The surface this antibody covered was a mostly helical face of an acyl carrier protein from Bacillaceae. It took in a stretch rich in glutamates, the loop that follows it, and residues from near both ends of the chain.

The target sequence: MEINNECFIKILKQFVKQDIEDNWETNLGDLGIDSMASIEVLLEIEENYNISFPDELLTADTFSSAKSLWESLELLLVNEGSENEGIV

The starting binder, an antibody Fv: VH: EVHLVESGGALVKPGGSLKLSCAASGFSIIFDQMSWVRQTPDKRLEWVATIPPAIDLTYYPDSVKGQFTISRDNAKNTLYLQMSSLKSEDTAMYYCSIKENPDMHYWGQGTSVTVSS VL: DVLMTQTPLSLPVSLGDQASISCKSSQSLLRGGSYRYLEWYLQKPGQSPKLLVYKGSKLASGVPDRFSGSGSGTDFTLKISRVEAEDLGTYYCFQKFQKPRAFGGGTKLEIK

Backbone model:
Amino acid sequence: MEINNECFIKILKQFVKQDIEDNWETNLGDLGIDSMASIEVLLEIEENYNISFPDELLTADTFSSAKSLWESLELLLVNEGSENEGIV
Amino acid sequence: EVHLVESGGALVKPGGSLKLSCAASGFSIIFDQMSWVRQTPDKRLEWVATIPPAIDLTYYPDSVKGQFTISRDNAKNTLYLQMSSLKSEDTAMYYCSIKENPDMHYWGQGTSVTVSS
Amino acid sequence: DVLMTQTPLSLPVSLGDQASISCKSSQSLLRGGSYRYLEWYLQKPGQSPKLLVYKGSKLASGVPDRFSGSGSGTDFTLKISRVEAEDLGTYYCFQKFQKPRAFGGGTKLEIK
């Protein structure tokens, strides 16, 4: 299932001047997101989406690109929506 | 320009139900976090429901959990608050709000709900 | 739950006065080196609330610089350097640090 990513892109635009969609797989560090900015990006995402990233997703791989970060978020959003429905 | 208009407030007897609407223009409601906030007659503000962008992962405080349901109709660009088992303490002005950016939030004018015998 | 306590409940002023409003949280609101989850709102008579300060100290769009927010730990302050008639109304602090999100009880800024 694909979830709309416009809010996620708007969040990243607060930190990155380059076009996010043209740089979907570009290393976020190369776009100017250092360790401190990565924390701010995380906190902005968690606040907007009302979720918390588990510690196992707080890795360099997750924050390597907009794509990696989005895919991790999307997985969390899908799993949060299905946890209370049990096995299917 | 973002514009929010609430409607559906009414005088209702205890135990009754009511559905509030918030019609949005100037943006698509799928893209931003939206909330319902109520203001009781003593002017206290209480956050009562939130729906995140793009998904129906909703949140409520314990005071209204199981009583209120936030939802949206993306085709109508409209946010809803379904209220059931209404009590006198639910009497309030109900606002919808949107966080468009960290520095820019919008609120509607509110719709009044009175729960009285 | 995080409790938000505002003082004073009512603050009578003359136009041109300096005003200071206190908000205290029951636990620290620091996360990631900032107080990004603290906001201040103004509700003018007959209007809906409007954002004044976000992330603890940053002025929202269109807010004049006579407003300032500050604080650390659990103690937060909103200051108005020279009160104007358009500043009258009720001020609320708000935390979205921990669910449930919560407003302070409000401080009414009114003419003496």
């Amino acid at each position: 299932m694909e979830i709309n990513n416009e809010c996620f892109i708007k969040i990243l635009k607060q930190f990155v001047k380059q076009d996010i969609e043209d740089n979907w797989e570009t290393n976020l560090g190369d776009l100017g997101i250092d360790s401190m900015a990565s924390i701010e990006v995380l906190l902005e995402i968690e606040e907007n989406y009302n979720i918390s990233f588990p510690d196992e997703l707080l890795t360099a791989d997750t924050f390597s690109s907009a794509k990696s970060l989005w895919e991790s978020l999307e997985l969390l959003l899908v799993n949060e929506g299905s946890e209370n429905e049990g096995i299917v | 320009e973002v514009h929010l208009v609430e409607s559906g407030g009414a005088l209702v007897k205890p135990g009754g139900s009511l559905k509030l609407s918030c019609a949005a223009s100037g943006f698509s409601i799928i893209f931003d976090q939206m909330s319902w906030v109520r203001q009781t007659p003593d002017k206290r503000l209480e956050w009562v429901a939130t729906i995140p962008p793009a998904i129906d992962l909703t949140y409520y405080p314990d005071s209204v959990k199981g009583q209120f349901t936030i939802s949206r109709d993306n085709a109508k660009n409209t946010l809803y608050l379904q209220m059931s088992s209404l009590k006198s303490e639910d009497t309030a002005m109900y606002y919808c709000s949107i966080k468009e950016n960290p520095d820019m939030h919008y609120w509607g004018q509110g719709t009044s709900v009175t729960v009285s015998s | 739950d995080v409790l938000m306590t505002q003082t004073p409940l009512s603050l009578p002023v003359s136009l041109g006065d300096q005003a200071s409003i206190s908000c205290k949280s029951s636990q620290s609101l620091l996360r990631g080196g900032s107080y990004r989850y603290l906001e201040w709102y103004l509700q003018k008579p007959g209007q809906s609330p409007k954002l004044l300060v976000y992330k603890g100290s940053k002025l929202a769009s269109g807010v004049p610089d006579r407003f300032s927010g500050s604080g650390s730990g659990t103690d937060f302050t909103l200051k108005i350097s020279r009160v104007e008639a358009e500043d009258l109304g009720t001020y609320y602090c708000f935390q979205k640090f921990q669910k449930p999100r919560a407003f302070g009880g409000g401080t009414k800024l009114e003419i003496k």

Binder residues carry H: for the heavy chain or L: for the light, and target residues have no prefix. Numbering is sequential along each chain. Every structure and binding outcome here was computed, and none was measured. Each variant was built on and compared with the template, meaning the best design up to that point.

The first change was H:Pro102Leu, at a CDR-H3 proline that rested against Gln14. From what the model says, it likely diminished binding, and it was dropped. The complex had no reliable predicted arrangement, so contacts offer no explanation, though proline's rigid ring may have helped shape the loop.

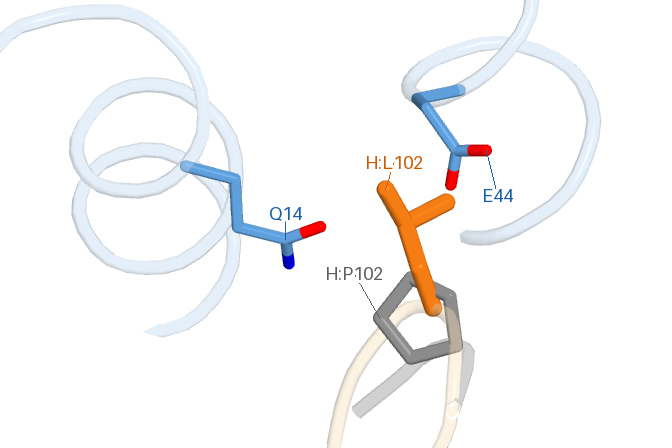
H:Pro102Leu is shown with Gln14 and Glu44, with the old side chain in gray, the new one in orange and target residues in blue. Dashes in these pictures mark polar contacts in a single prediction; the text follows the consensus of the predictions, so the two can differ.

H:Phe31Trp/L:Arg31Val replaced a CDR-H1 ring lying against Asn4 and Glu6, and a CDR-L1 arginine that touched Leu43 and formed a salt bridge with Glu46. The predicted interaction with the target suffered, and the template stayed. Again the binder could not be placed with confidence. Extra bulk or lost charge could have been responsible.

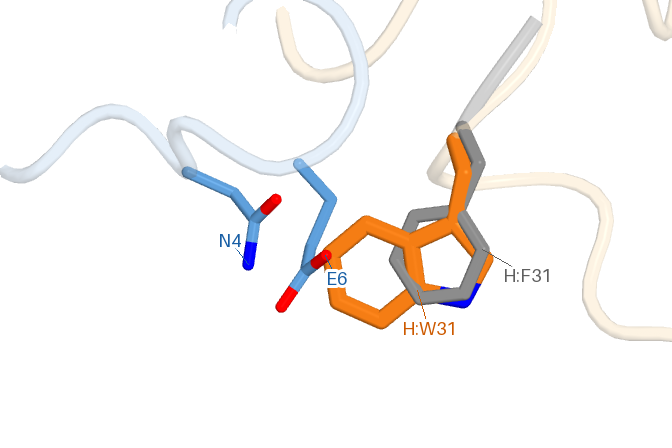
H:Phe31Trp is shown with Asn4 and Glu6.

Next came H:Ala54Gly/L:Gln98Pro. The alanine, in CDR-H2, touched Asn4, while the CDR-L3 glutamine had no lasting target contact. After these changes, the binder was predicted to bind tighter, and this became the template. The glycine only grazed Ile3 and Asn4, and the proline made no steady contact. Nearby, H:Ile55 reached Ile3 and H:Tyr59 hydrogen bonded to Glu80, although L:Arg101 lost its salt bridge to Glu47 and L:Glu39 came close to that like charge. Glycine may have let the loop settle, but neither change was tested alone.

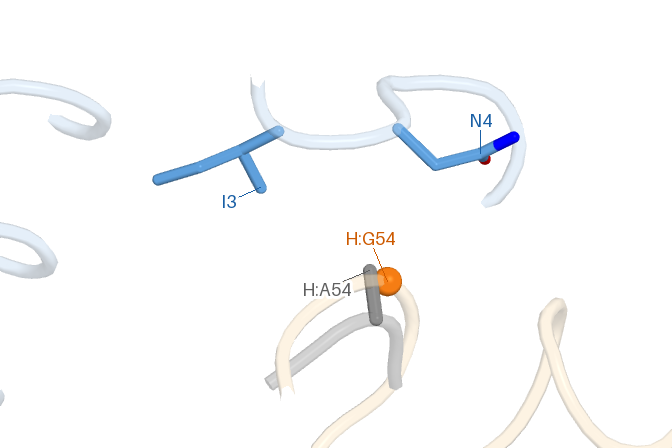
H:Ala54Gly is shown with Ile3 and Asn4.

H:Gly54Glu put a long, acidic side chain where glycine had brushed Ile3 and Asn4. In its presence, modelled binding appeared diminished, so glycine stayed. The glutamate lay against Asn4, Glu6 and Cys7 and hydrogen bonded to the backbone from Asn5 to Cys7. Crowding, or burying a charge beside Glu6, may have outweighed those bonds.

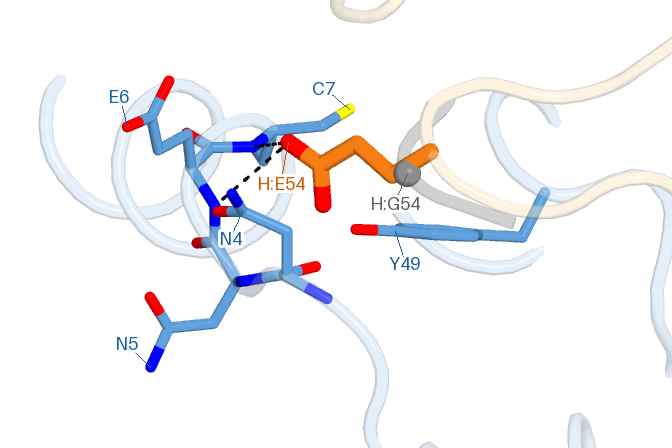
H:Gly54Glu is shown with Asn4, Asn5, Glu6 and Cys7.

H:Leu57Asn altered a CDR-H2 leucine that leaned on Leu77, Glu80 and Gly81. From what the model says, it likely enhanced binding, and it was carried forward. Asparagine hydrogen bonded to the backbone of Leu77. A small amide probably suited this partly polar helix end better than a greasy side chain did.

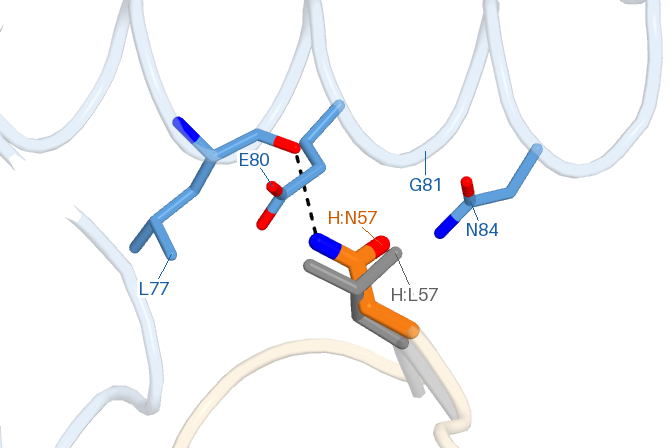
H:Leu57Asn is shown with Leu77, Glu80 and Gly81.

L:Arg31Ile removed the arginine that touched Leu43 and paired with Glu46. The computed interaction suffered, and arginine was retained. Isoleucine found no steady partner, L:Tyr37 lost its bond to the Leu43 backbone, and L:Lys99 parted from Asn50. A short hydrocarbon presumably lacked the reach and charge this spot called for.

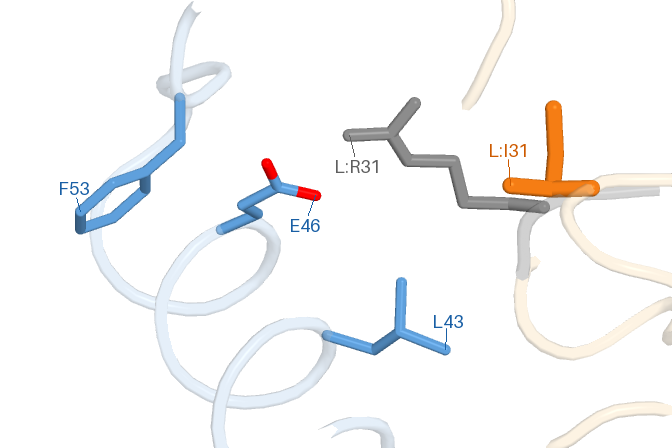
L:Arg31Ile is shown with Leu43, Glu46 and Phe53.

H:Gly54Pro returned to the glycine skimming Ile3 and Asn4. After this change, the binder was predicted to bind far more loosely, and the template stood. Proline pressed against Ile3, Asn4 and Tyr49, while the H:Asn57 bond to Leu77 and a salt bridge from L:Arg36 to Glu47 disappeared. Its bulk and restricted backbone may have displaced the loop.

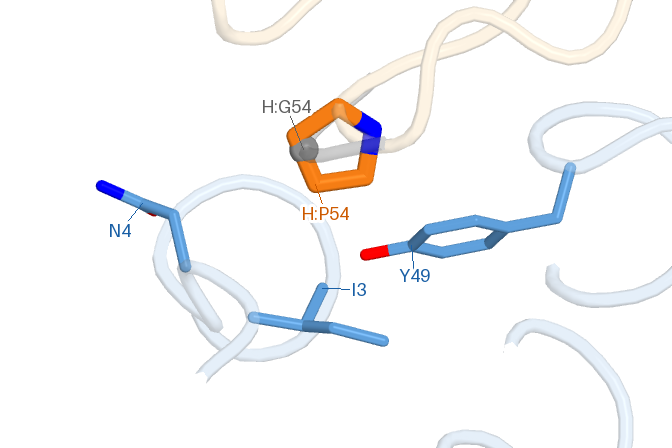
H:Gly54Pro is shown with Ile3, Asn4 and Tyr49.

L:Gly32Arg/L:Tyr37Arg changed CDR-L1 in two places. The glycine had faint contact with Ile39 and Leu43, and the tyrosine lay against Leu43 and Glu47 while bonding to the Leu43 backbone. With both changes present, predicted binding appeared enhanced, giving a new template. L:Arg32 stretched along Leu42 and Leu43 and bonded to the Phe53 backbone, while L:Arg37 kept the backbone bond and the Glu47 contact. Both formed salt bridges with Glu46, and L:Arg31 gained a hydrogen bond to Ser52. Arginine's hydrocarbon stem and charged tip plausibly suited this mix of leucines and acids, though the credit belongs to the pair.

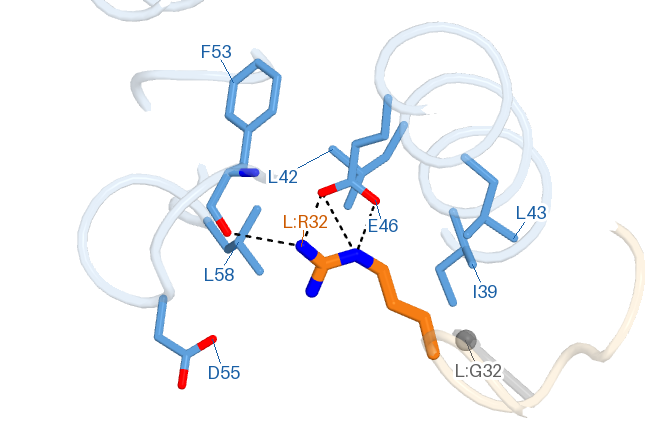
L:Gly32Arg is shown with Leu42, Leu43, Glu46 and Phe53.

L:Arg36Asn took away an arginine that touched Leu43 and bridged to Glu40 and Glu44. From what the model says, it likely had little effect on binding, and it was not adopted. Asparagine made no lasting contact, so those salt bridges were apparently dispensable, perhaps because water competed for them.

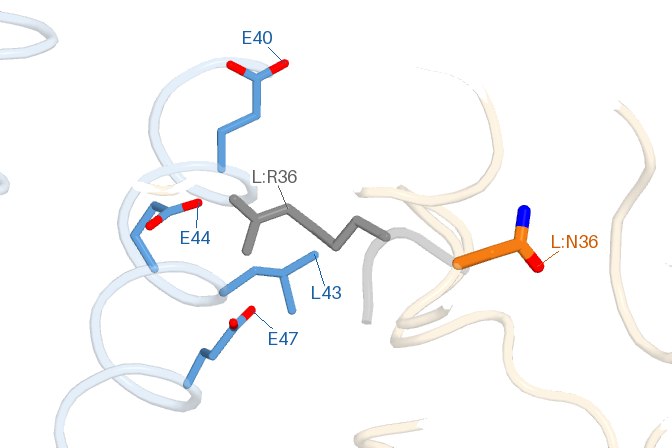
L:Arg36Asn is shown with Glu40, Leu43 and Glu44.

In H:Pro52Asn/L:Gly33Phe, the CDR-H2 proline had rested on Tyr49, and the CDR-L1 glycine had no steady contact. The modelled interaction suffered badly, and both changes were discarded. Asparagine still met Tyr49, and phenylalanine found no partner. Despite some new contacts elsewhere, H:Gln33 and H:Asn57 lost their bonds to the backbone at Asn48 and Leu77, respectively. Either change could have distorted its loop.

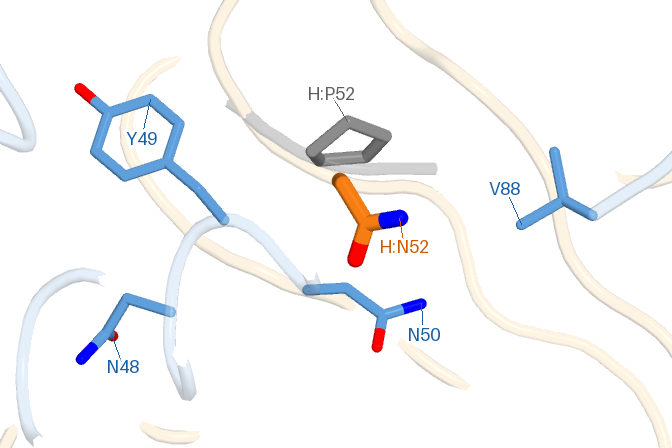
H:Pro52Asn is shown with Asn48, Tyr49 and Asn50.

H:Pro52Arg/L:Arg36Lys replaced the same proline beside Tyr49, along with the arginine bridging to Glu40 and Glu44. After these changes, the binder was expected to bind more loosely, and the template held. The lysine had no steady contact. H:Arg52 touched Tyr49, Ile51 and Leu77, bonded to the backbone of Tyr49 and Asn50, and paired with Glu80. However, H:Asn57 lost its bond to Leu77, and H:Tyr59 no longer lay against Asn50 and Glu80. Since L:Arg36 had seemed dispensable, the likelier cause was H:Arg52 displacing its neighbors.

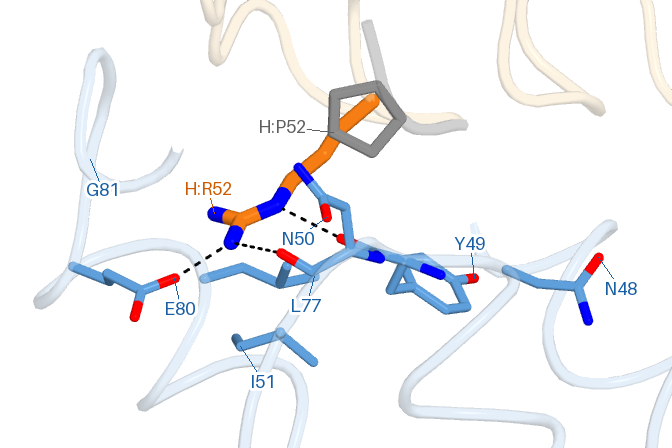
H:Pro52Arg is shown with Tyr49, Asn50, Ile51, Leu77 and Glu80.

H:Phe31Tyr added a hydroxyl to the ring against Asn4 and Glu6. In its presence, computed binding appeared essentially unaffected, so the template was unchanged. Tyrosine touched the same residues, and its hydroxyl seemed to add nothing useful.

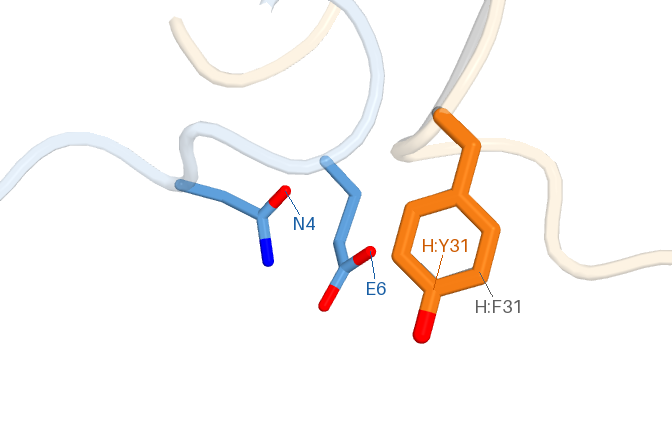
H:Phe31Tyr is shown with Asn4 and Glu6.

H:Ile55Trp enlarged a CDR-H2 side chain in contact with Ile3 and Leu77. From what the model says, it likely weakened binding, and isoleucine stayed. Tryptophan met the same partners, while the distant L:Arg36 lost its bridge to Glu40. These contacts explain little, but the large ring may have fitted the small hydrophobic patch poorly.

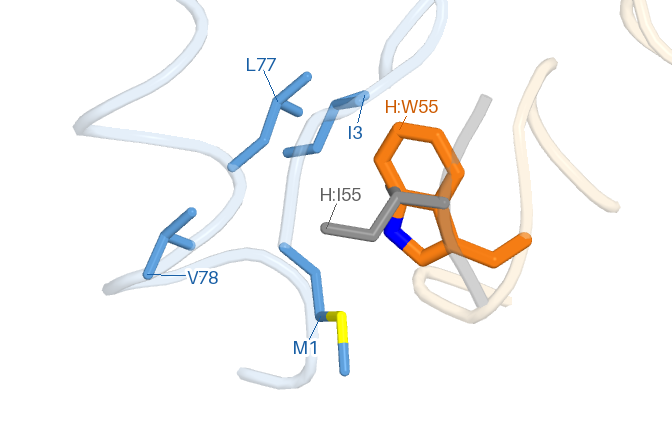
H:Ile55Trp is shown with Ile3 and Leu77.

H:Phe31Val shrank the side chain lying against Asn4 and Glu6. The predicted interaction benefited, and this variant became the template. Valine touched only Glu6. Given that tyrosine had done no better than phenylalanine, an aromatic ring may have been more than this polar spot comfortably held.

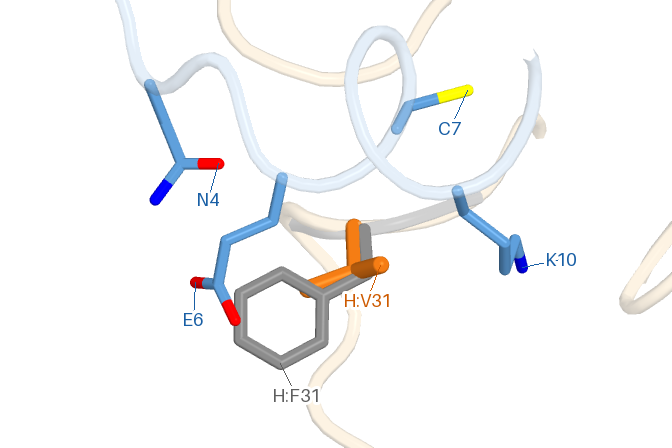
H:Phe31Val is shown with Asn4, Glu6, Cys7 and Lys10.

H:Tyr59His changed a CDR-H2 tyrosine that touched Asn50 and Glu80 and hydrogen bonded to the latter. After it, the binder was predicted to bind much as before, and tyrosine was kept. Histidine touched and bonded to Asn50, while L:Arg101 lost its own bond there. The exchange of polar contacts seems to have been roughly even.

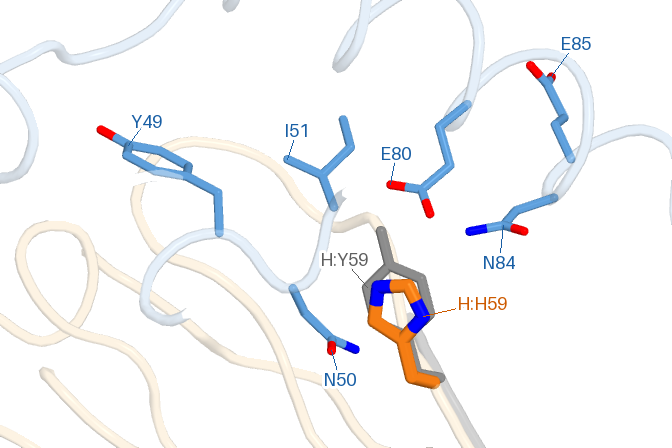
H:Tyr59His is shown with Asn50 and Glu80.

H:Ile55Phe/H:Asn57Glu replaced the isoleucine against Ile3 and Leu77 and the asparagine bonded to the Leu77 backbone. With both present, modelled binding appeared diminished, and neither was kept. Phenylalanine had the same partners as isoleucine, but glutamate lay against Gly81 and Asn84, and H:Tyr59 lost its hold on Glu80. Glutamate cannot normally donate a hydrogen bond and may have repelled Glu80, though the ring could also have contributed.

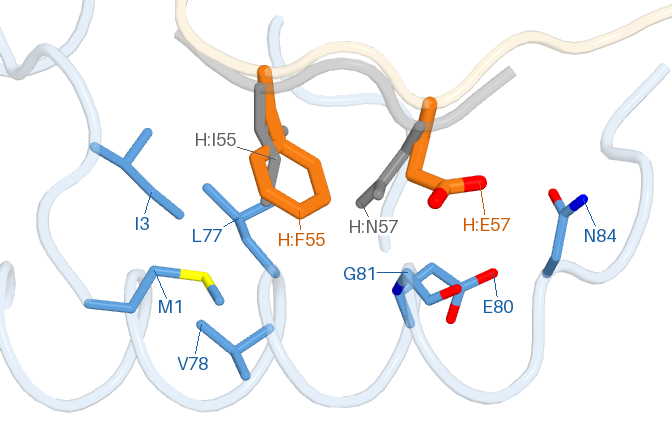
H:Ile55Phe/H:Asn57Glu is shown with Ile3, Leu77, Glu80, Gly81 and Asn84.

H:Gly54Asn/L:Arg31Lys altered the glycine near Ile3 and Asn4 and the arginine engaging Glu46 and Ser52. From what the model says, the pair likely reduced binding, and it was set aside. Lysine preserved both interactions and also touched Leu43. H:Asn54 lay against Leu77, H:Ile55 lost Ile3 and Leu77, and H:Asn57 formed bonds to Tyr49 and Asn50. That rearrangement points toward the glycine replacement, without proving it responsible.

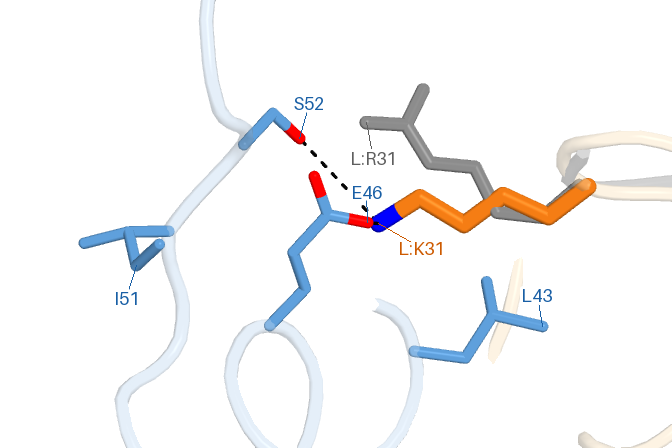
L:Arg31Lys is shown with Leu43, Glu46 and Ser52.

L:Glu39Thr/L:Lys96Asn removed opposite charges near Glu47: a CDR-L1 glutamate close to it and a CDR-L3 lysine that formed a salt bridge with it. The computed interaction was about the same, and the template remained. Threonine made no steady contact, while asparagine still touched Glu47. Relieving a repulsion may have offset losing an attraction.

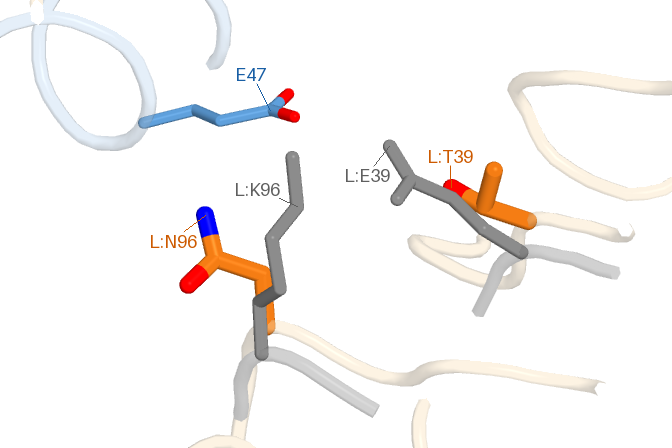
L:Glu39Thr/L:Lys96Asn is shown with Glu47.

The best design overall therefore carried H:Phe31Val/H:Ala54Gly/H:Leu57Asn/L:Gly32Arg/L:Tyr37Arg/L:Gln98Pro. It had a confidently modelled interface and was predicted to bind far better than the starting antibody.

Its sequence: VH: EVHLVESGGALVKPGGSLKLSCAASGFSIIVDQMSWVRQTPDKRLEWVATIPPGIDNTYYPDSVKGQFTISRDNAKNTLYLQMSSLKSEDTAMYYCSIKENPDMHYWGQGTSVTVSS VL: DVLMTQTPLSLPVSLGDQASISCKSSQSLLRRGSYRRLEWYLQKPGQSPKLLVYKGSKLASGVPDRFSGSGSGTDFTLKISRVEAEDLGTYYCFQKFPKPRAFGGGTKLEIK

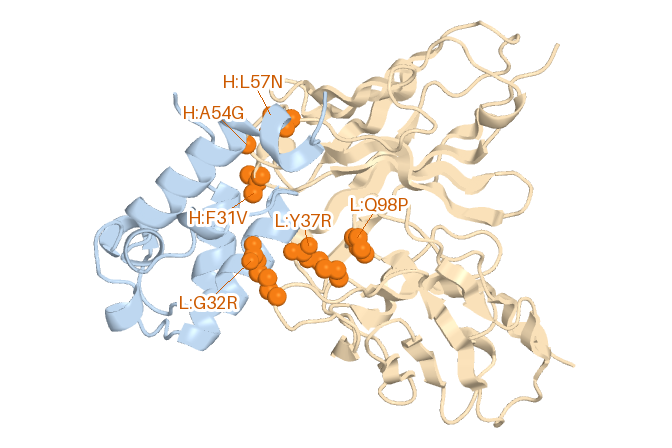
The final complex is shown with the target in pale blue, the binder in pale orange and the side chains that differ from the start as orange spheres.

Against this target, the predictions favor long, positive side chains around Leu43, Glu46 and Glu47, supplied by L:Arg31, L:Arg32 and L:Arg37. H:Lys99 also paired with Glu47, and H:Asp32 with Lys10, though neither was varied. Not every salt bridge counted, since those to Glu40 and Glu44 from L:Arg36 could go at little predicted cost.

Around the target's chain ends, the predictions favor modest side chains: H:Val31 against Glu6, H:Gly54 near Asn4, H:Ile55 on Ile3 and Leu77, and H:Asn57 bonding to the Leu77 backbone. Either tyrosine or histidine served at H:59. They also favor keeping H:Pro52 beside Tyr49 and H:Pro102 in CDR-H3. The things to avoid are larger residues at H:54, aromatic rings at H:55, short hydrophobic residues at L:31 and, less certainly, an acid at H:57. Several variants gained contacts at the changed residue yet fared worse in prediction, so a change is best judged across the whole interface.